Engineer: The target is a DUF1330 domain-containing protein: MKKSKSKVQNMKKGYLIVRINISDTELFKQYPPLSTKAVEKFGGKYLIRGGTFEVVEGKWPAERTTVVEFESFDKAKEFYNSLEYNEAKKVRQESADTDFILIEGY

The starting binder is an antibody Fv: VH: QVQLVQSGAEVKKPGASVKVSCKGSGYTFTSHAVHWVRQAPGQRLEWIGEIFVLLEKPRYNQKFKGRVTLTVDISASTAYMELSSLRSEDTAVYYCARGNARIRALDIWGQGTLVTVSS VL: DVVMTQSPLSLPVTPGEPASISCRSSQSLLQGGRNNRLNWYLQKPGQSPQLLIYGGSNRFSGVPDRFSGSGSGTDFTLKISRVEAEDVGVYYCMQKLQGIVTFGQGTKVEIK

Computed backbone of the complex, before any changes:
């Protein structure tokens, strides 16, 4: 006799938000394929990837802004510290200046 | 200890080639670039190129146009610089240096390899 | 190519006194509105170069606090607040834009 499915509990999402200024255009071309593979392996979803933006107030000194959603903050942390992301991380660090945060959703 | 140890001094004739080795130890070799820099007697430091070890992807100073080849042997934690068609003005001390991506600097340098080109 | 110009090229100093070295680049080294791509190196007599300052103003690990870097964009300065005998050697500024590295001419600091 099978029991009914357990109730799905909604969890707060986890996000990465990255401001990117490319310092080595040729090398940076290697990054998106590597980062995409790692993000997908950890179930991440690109919400923004280099989208057009307008600075309405203050400063946002970035050429690119990237936002990725993960199923939880812990999953976002697992992604960032993973072996799978490490390769991409090194290419990004060599080829761009970034401000890279992980943040828990509402 | 993090260090880079280079091969010994070389004496070459014009038109020959030289291959200098640079063995890294005390760190994860694939996590860094290796740069090559030379210094002719009494002159400034001159960048030759770099190799991003993980991707085995070199980048060269245009001045050395087709004469330099940078390679790595990851299993031996060793980088190589080969310079062909040597001229007397290639006489210099050749350094390897580790690139640090977080700080954007050459944080560890080899001891240098004197290459003398004379007839 | 980005041209790096140092002055002076020769700097005789008295121990205990301050010293100052200028580096000017032909292009702005300021990336992202705040990150300067300028490093300072010291090559002591008979030795390999060693990193002193990265990012224009950040002291590398183990570098004495008498060394300081300042400036932004195209104009940078390395200062030694009180020169010691061990500070003699040639000082180089270095830039890396688009993966291409250039050095300044060097400034030879020596005890007069």
């Amino acid at each position: 006799m099978k029991k009914s499915k357990s109730k799905v509990q909604n969890m707060k999402k986890g996000y990465l938000i990255v401001r990117i200024n490319i310092s080595d255009t040729e090398l940076f071309k290697q990054y998106p394929p590597l980062s995409t593979k790692a993000v997908e392996k950890f179930g991440g979803k690109y919400l923004i990837r280099g989208g057009t933006f307008e600075v309405v107030e203050g400063k946002w000194p970035a050429e690119r802004t990237t936002v990725v959603e993960f199923e939880s903050f812990d999953k976002a942390k697992e992604f960032y510290n993973s072996l799978e992301y490490n390769e991409a991380k090194k290419v990004r660090q060599e080829s761009a200046d970034t401000d890279f945060i992980l943040i828990e959703g509402y | 200890q993090v260090q880079l140890v280079q091969s010994g001094a070389e004496v070459k004739k014009p038109g020959a080639s030289v291959k200098v080795s640079c063995k890294g130890s005390g760190y994860t070799f694939t996590s860094h670039a290796v740069h090559w820099v030379r210094q002719a007697p009494g002159q400034r430091l001159e960048w030759i190129g770099e190799i991003f070890v993980l991707l085995e992807k070199p980048r060269y100073n245009q001045k050395f146009k087709g004469r330099v080849t940078l390679t790595v042997d990851i299993s031996a934690s060793t980088a190589y610089m080969e310079l062909s068609s040597l001229r007397s003005e290639d006489t210099a001390v050749y350094y390897c240096a580790r690139g640090n991506a977080r700080i954007r600097a050459l944080d560890i340098w080899g001891q240098g390899t004197l290459v003398t080109v004379s007839s | 190519d980005v041209v790096m110009t140092q002055s002076p090229l020769s700097l005789p100093v008295t121990p205990g006194e301050p010293a100052s070295i200028s580096c000017r680049s032909s292009q702005s080294l300021l990336q992202g509105g705040r990150n300067n791509r300028l490093n300072w190196y010291l090559q002591k007599p008979g030795q390999s170069p060693q990193l002193l300052i990265y990012g224009g103003s950040n002291r590398f690990s183990g570098v004495p606090d008498r060394f300081s870097g300042s400036g932004s964009g195209t104009d940078f300065t390395l200062k030694i607040s009180r020169v010691e005998a061990e500070d003699v050697g040639v000082y180089y500024c270095m830039q890396k834009l688009q993966g291409i590295v250039t050095f300044g001419q060097g400034t030879k600091v020596e005890i007069k």

Where do they meet?

Analyst: Every structure and outcome here is computed rather than measured. The heavy chain mostly faces helical target residues, including E87, K90, V91 and E94. The light chain meets the target's S23 to T25 stretch and its strand residues D97 and D99. The site is largely acidic. Numbering runs sequentially along each chain, without an antibody scheme.

Engineer: What does heavy-chain S31D do to the binder's affinity for the target?

Analyst: It raises the predicted affinity. The serine in CDR-H1 only grazes target K90, whereas aspartate lies against it and forms a salt bridge. Heavy-chain L54 also gains contact with that lysine. Pairing a positive charge within this acidic site probably explains the gain, and the substitution is kept.

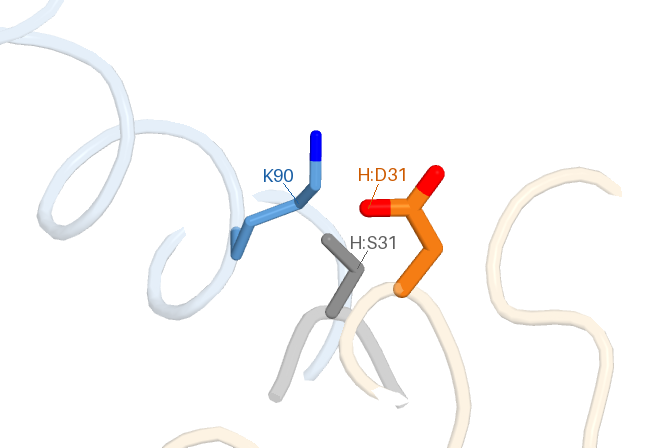
Heavy-chain S31D beside target K90, with the old side chain gray, the new one orange and the target's residues blue. The close-ups each come from a single predicted structure, whose polar contacts are dashed; the discussion ignores those that don't recur across predictions.

Engineer: True or false: with light-chain G99S, predicted binding falls below that of the running best.

Analyst: True, it is predicted to bind less well. Both residues at this CDR-L3 position only skim target S23 and D24. With serine, however, light-chain Q98 loses its backbone hydrogen bond to target S23, and salt bridges to target E94 and D97 disappear. The loop may need a shape that glycine adopts more easily, and glycine stays.

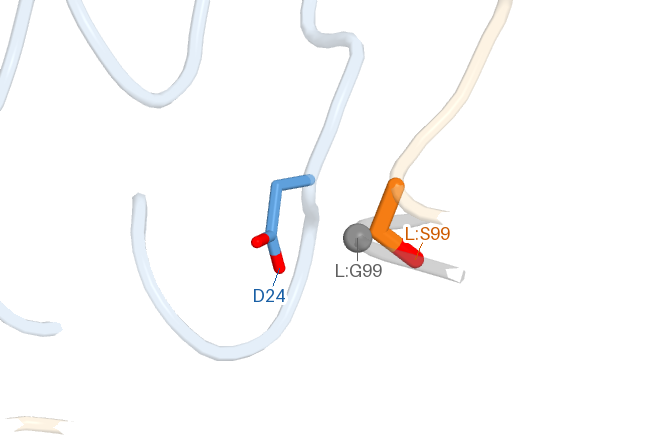
Light-chain G99S beside target D24.

Engineer: Is heavy-chain L55N likely to hurt the interaction?

Analyst: Yes, it is expected to hurt. The leucine in CDR-H2 rests against target V91, while asparagine only brushes target Q30 and E87. Neighboring heavy-chain L54 also loses contact with target K90. A polar amide seems a poor replacement in this hydrophobic contact, so leucine remains.

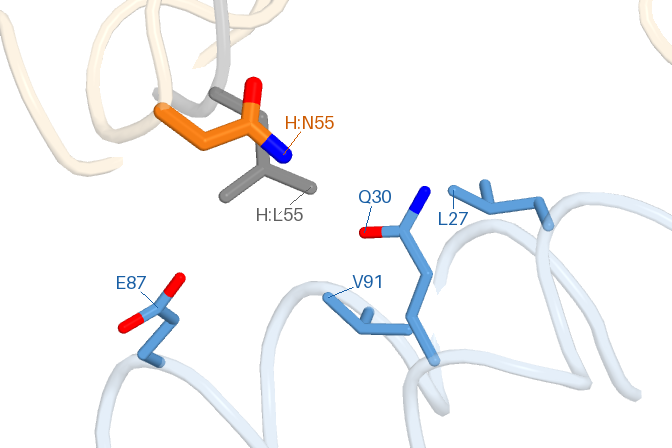
Heavy-chain L55N with target L27, Q30, E87 and V91.

Engineer: Does light-chain Q31L confer improved recognition of the target?

Analyst: Yes, predicted recognition improves. The glutamine in CDR-L1 hydrogen-bonds to the backbone of target I22. Leucine gives that up but nestles against target N21, I22, S23 and D97, and light-chain N35 gains a hydrogen bond to D97. Even polar residues offer carbon surfaces, and covering them apparently outweighs the lost bond. The running best now includes this substitution.

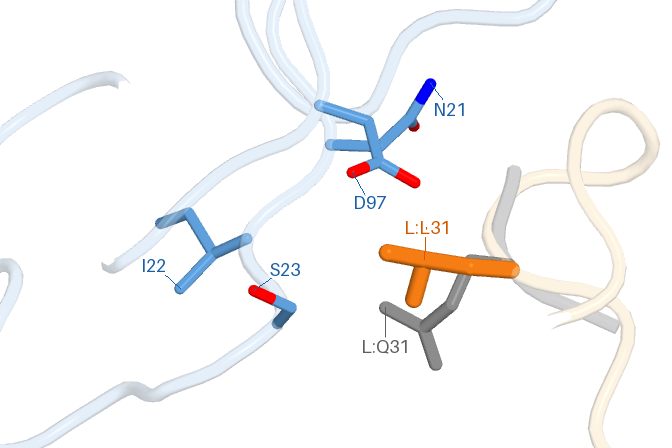
Light-chain Q31L with target N21, I22, S23 and D97.

Engineer: On this running best, what's heavy-chain L55N likely to do to binding?

Analyst: Diminish it, according to the prediction. Leucine here touches target E87 and V91, and asparagine again makes only glancing contact. Heavy-chain K57 loses contact with target L27, and heavy-chain R59 loses a salt bridge to target E26. The same result on both backgrounds supports a preference for a nonpolar side chain, and leucine is retained.

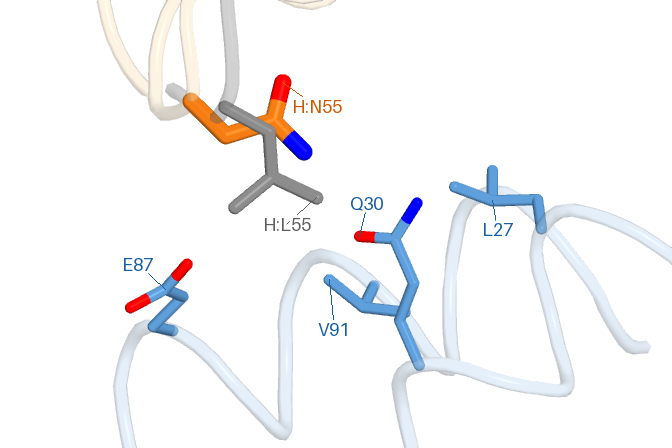
Heavy-chain L55N with target L27, Q30, E87 and V91.

Engineer: What is the net effect on binding when the running best takes light-chain Q98L?

Analyst: A large predicted loss. This CDR-L3 glutamine hydrogen-bonds to the backbone of target S23, lies against D24, and bonds to both the backbone and side chain of T25. The leucine variant cannot be placed reliably on the target, so its contacts are unknown. Its side chain cannot form hydrogen bonds, which plausibly removes an anchor. The substitution is dropped.

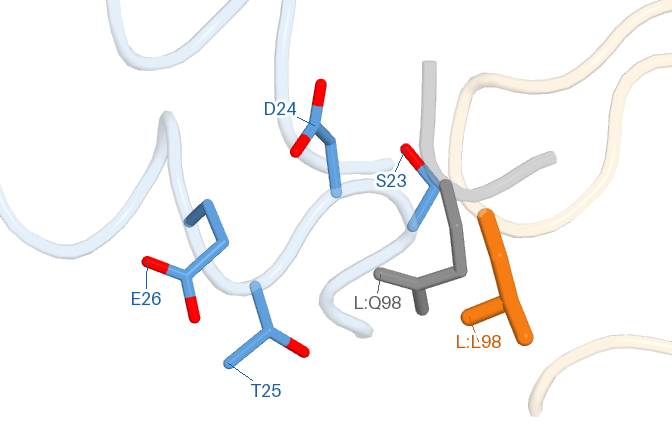
Light-chain Q98L with target S23, D24, T25 and E26.

Engineer: What does heavy-chain A33M do to affinity?

Analyst: It raises the computed affinity. The alanine in CDR-H1 scarcely reaches target E94, whereas the longer methionine settles against it. Heavy-chain E50 also no longer sits near the like charge of E94. Better filling and less repulsion may both contribute, despite lost contacts between heavy-chain L55 and target V91 and between heavy-chain K57 and target L27. Methionine is carried forward.

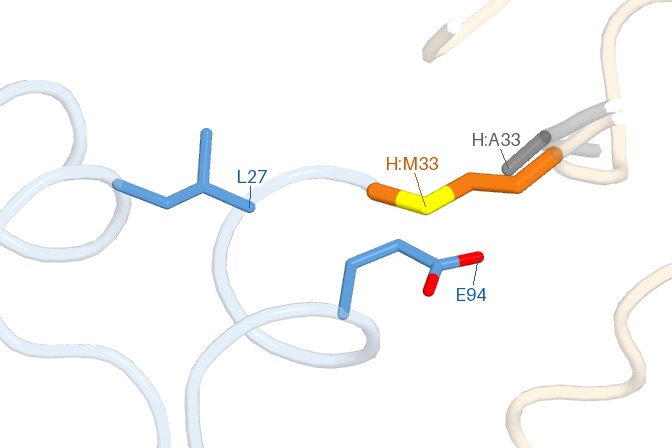
Heavy-chain A33M with target L27 and E94.

Engineer: True or false: with heavy-chain R104K, predicted binding falls below that of the running best.

Analyst: False, it is predicted to bind about as well. The arginine in CDR-H3 leans on target D97 and forms a salt bridge with it. Lysine keeps the bridge and hydrogen-bonds to the backbone of target Q93 and A96, so it appears to be an even exchange. The running best keeps arginine.

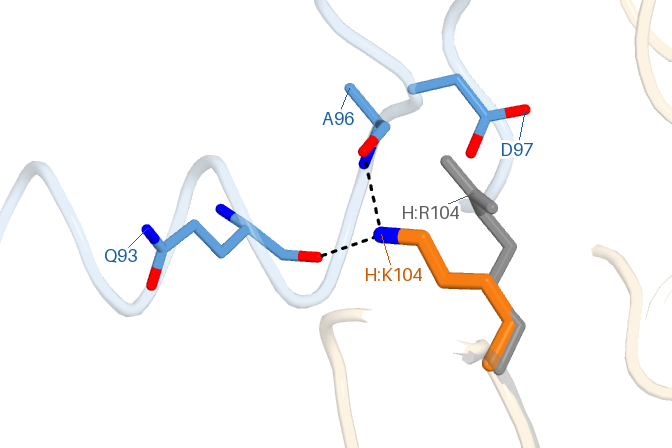
Heavy-chain R104K with target Q93, A96 and D97.

Engineer: Is light-chain Q98T likely to hurt the interaction?

Analyst: Yes, the modelled interaction weakens. Glutamine's hydrogen bonds to target S23 and T25 vanish, leaving threonine in faint contact with S23 and D24. Threonine is polar but shorter and branched near the backbone, which suggests that this position needs reach as well as hydrogen-bonding ability. Glutamine stays.

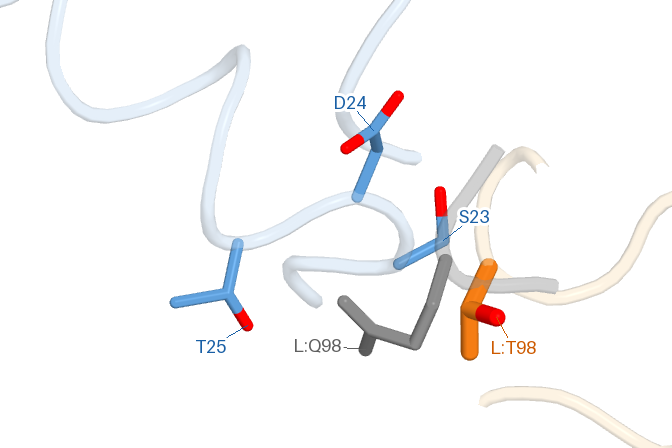
Light-chain Q98T with target S23, D24 and T25.

Engineer: Does light-chain G32M confer improved recognition?

Analyst: No, predicted recognition worsens. The glycine in CDR-L1 hardly meets target N21 and P61, while methionine spreads across target R19, N21, D97 and T98. Meanwhile, light-chain L31 loses contact with target I22, and light-chain R34 with target P61. The added bulk may unseat its neighbors, and it is not kept.

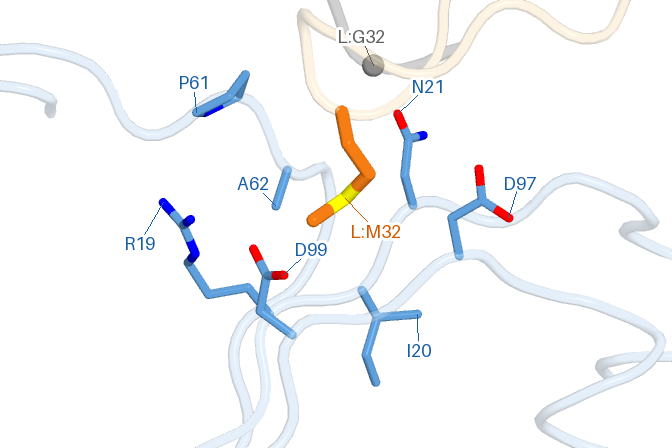
Light-chain G32M with target residues including R19, N21, P61 and D97.

Engineer: What's light-chain G99R likely to do to binding?

Analyst: It is predicted to diminish binding sharply. Arginine adds a salt bridge to target E26 where glycine has little contact, but light-chain Q98 loses its hydrogen bonds to the backbone of target S23 and T25. As in the serine trial, a side chain here seems to disturb the adjacent anchor, and the charge pair does not compensate. Glycine remains.

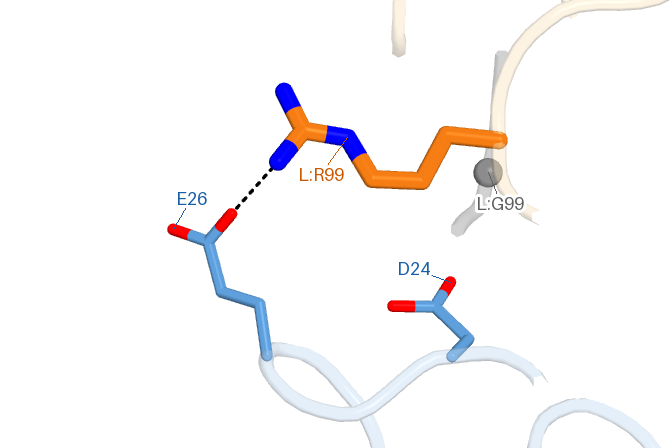
Light-chain G99R with target D24 and E26.

Engineer: What is the net effect on binding of heavy-chain A101G?

Analyst: A net loss in predicted binding. The alanine in CDR-H3 sits against target Q93, and glycine trades that contact for a backbone hydrogen bond to target E94. Removing the methyl group may both loosen the fit and make the loop more flexible. Alanine is retained.

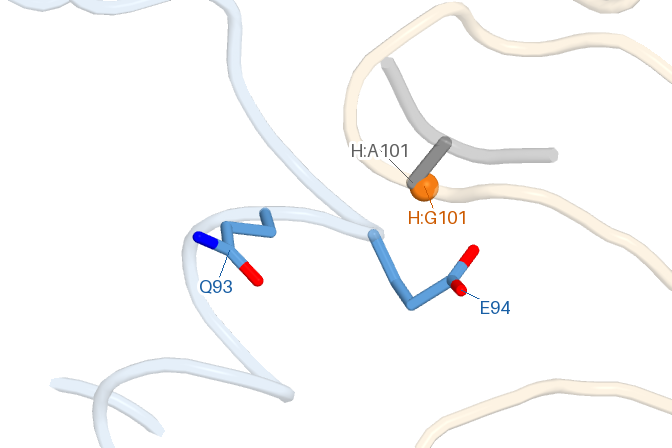
Heavy-chain A101G with target Q93 and E94.

Engineer: What does heavy-chain R104N do to affinity?

Analyst: Nothing meaningful; predicted affinity holds steady. Asparagine gives up arginine's salt bridge to target D97 and makes no lasting target contact, while light-chain R37 gains contact with target S23. The bridge appears dispensable, perhaps because the light chain also engages D97. The running best is unchanged.

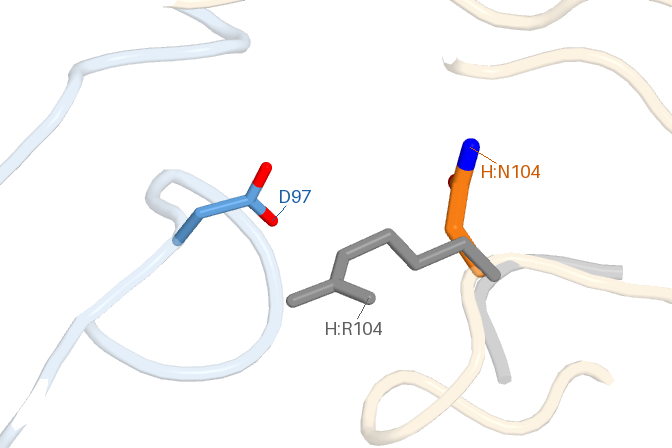
Heavy-chain R104N beside target D97.

Engineer: True or false: with light-chain L31R, predicted binding falls below that of the running best.

Analyst: True, it is expected to bind less well. Leucine's fit against target N21, I22, S23 and D97 shrinks to a marginal touch on D97, with no salt bridge. Light-chain N35 also loses its hydrogen bond to that aspartate. Shape seems to matter more here than opposite charge, and leucine stays.

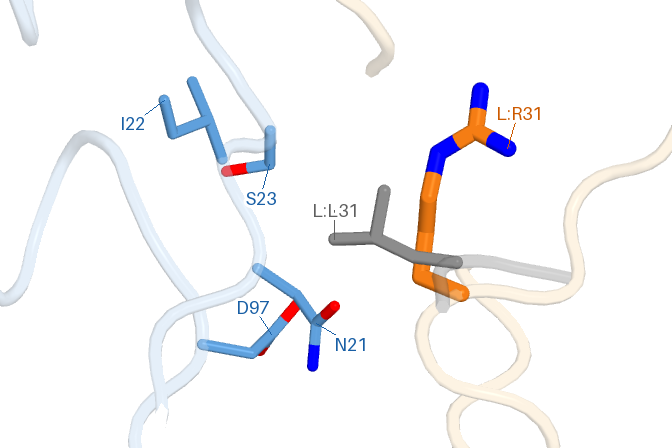
Light-chain L31R with target N21, I22, S23 and D97.

Engineer: Is light-chain L31Y likely to hurt the interaction?

Analyst: Yes, it is predicted to hurt. Tyrosine lies against target I22 and S23 and hydrogen-bonds to their backbone, but lacks leucine's contacts with target N21 and D97. As with glutamine, backbone hydrogen bonding apparently cannot replace the fit of a compact aliphatic side chain. The substitution is set aside.

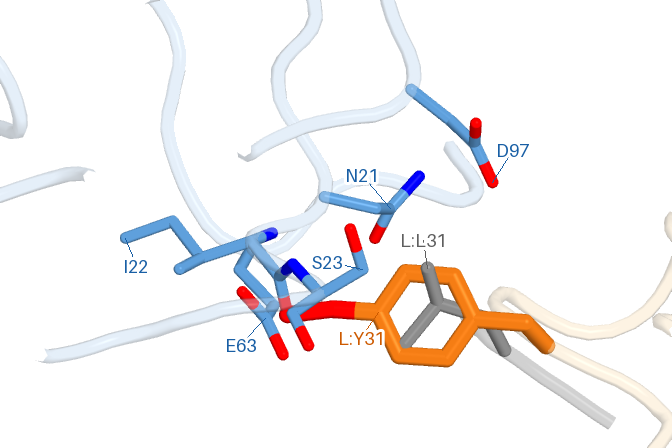
Light-chain L31Y with target N21, I22, S23, E63 and D97.

Engineer: Does light-chain R37S confer improved recognition?

Analyst: No, predicted recognition is essentially unaffected. The arginine in CDR-L1 hydrogen-bonds to target S23 and pairs with target D97, whereas serine has no stable contact. Heavy-chain R104 and light-chain L97 both come to rest against S23, which may offset the loss. Arginine stays in the running best.

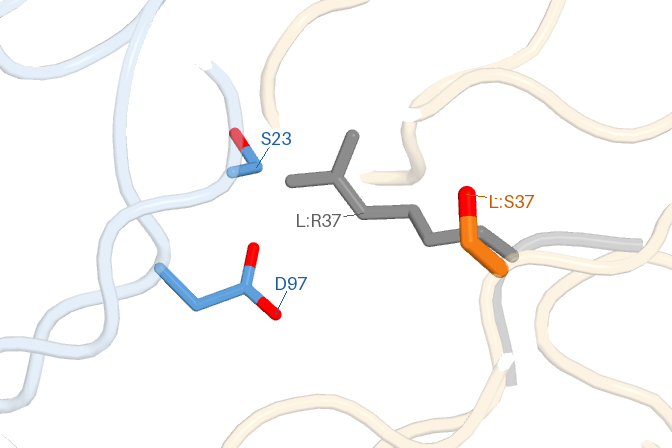
Light-chain R37S with target S23 and D97.

Engineer: What's light-chain G32L likely to do to binding?

Analyst: It is expected to diminish it. Leucine presses against target N21, A62 and D97, reaching well beyond glycine. As with methionine, though, light-chain L31 parts from target I22, and light-chain R34 from target P61. The repeated pattern suggests that bulk here disrupts how CDR-L1 sits, and glycine is kept.

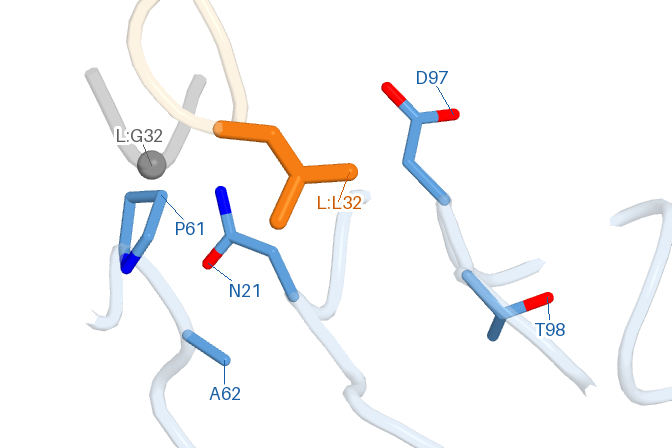
Light-chain G32L with target N21, P61, A62, D97 and T98.

Engineer: Which design is best overall?

Analyst: The one combining heavy-chain S31D, heavy-chain A33M and light-chain Q31L. Its predicted binding is far better than the starting design's, and its interface is modelled with confidence.

Its sequence is: VH: QVQLVQSGAEVKKPGASVKVSCKGSGYTFTDHMVHWVRQAPGQRLEWIGEIFVLLEKPRYNQKFKGRVTLTVDISASTAYMELSSLRSEDTAVYYCARGNARIRALDIWGQGTLVTVSS VL: DVVMTQSPLSLPVTPGEPASISCRSSQSLLLGGRNNRLNWYLQKPGQSPQLLIYGGSNRFSGVPDRFSGSGSGTDFTLKISRVEAEDVGVYYCMQKLQGIVTFGQGTKVEIK

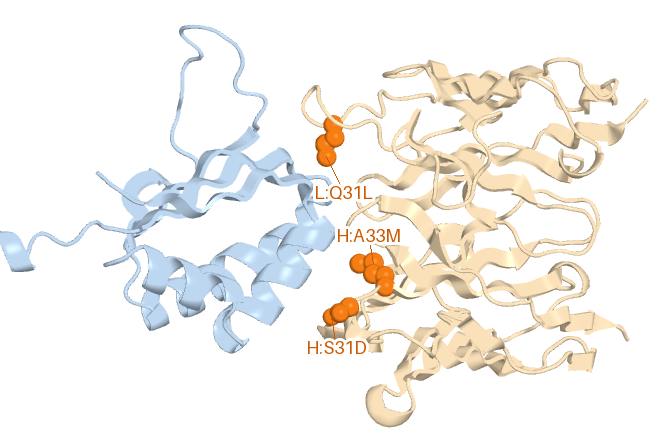
The whole final complex, with the target pale blue, the binder pale orange and the side chains that differ from the start as orange spheres.

Engineer: What does this target want from a binder?

Analyst: In the light chain, the predictions favor glutamine at 98, hydrogen-bonded to target S23 and T25, and leucine at 31, fitted against target N21, I22, S23 and D97. Each does best with glycine following it, at 99 and 32, probably because that preserves the loop's fit.

In the heavy chain, they favor aspartate at 31 opposite target K90, methionine at 33 against target E94, leucine at 55 by target E87, and alanine at 101 against target Q93.

Heavy-chain F52 and L54 also cover the helical surface, and heavy-chain R59 and light-chain R34 pair with target D24 and D99 respectively, but no trial tests their importance. Heavy-chain R104 and light-chain R37 can each give up a salt bridge to target D97 at little predicted cost, though losing both is untested.

The predictions disfavor polar replacements for the leucines at light-chain 31 and heavy-chain 55, shorter or nonpolar replacements for light-chain Q98, and glycine at heavy-chain 101. They also disfavor added side chains at light-chain 32 and 99, where even new contacts come with the loss of those the neighboring residues already make.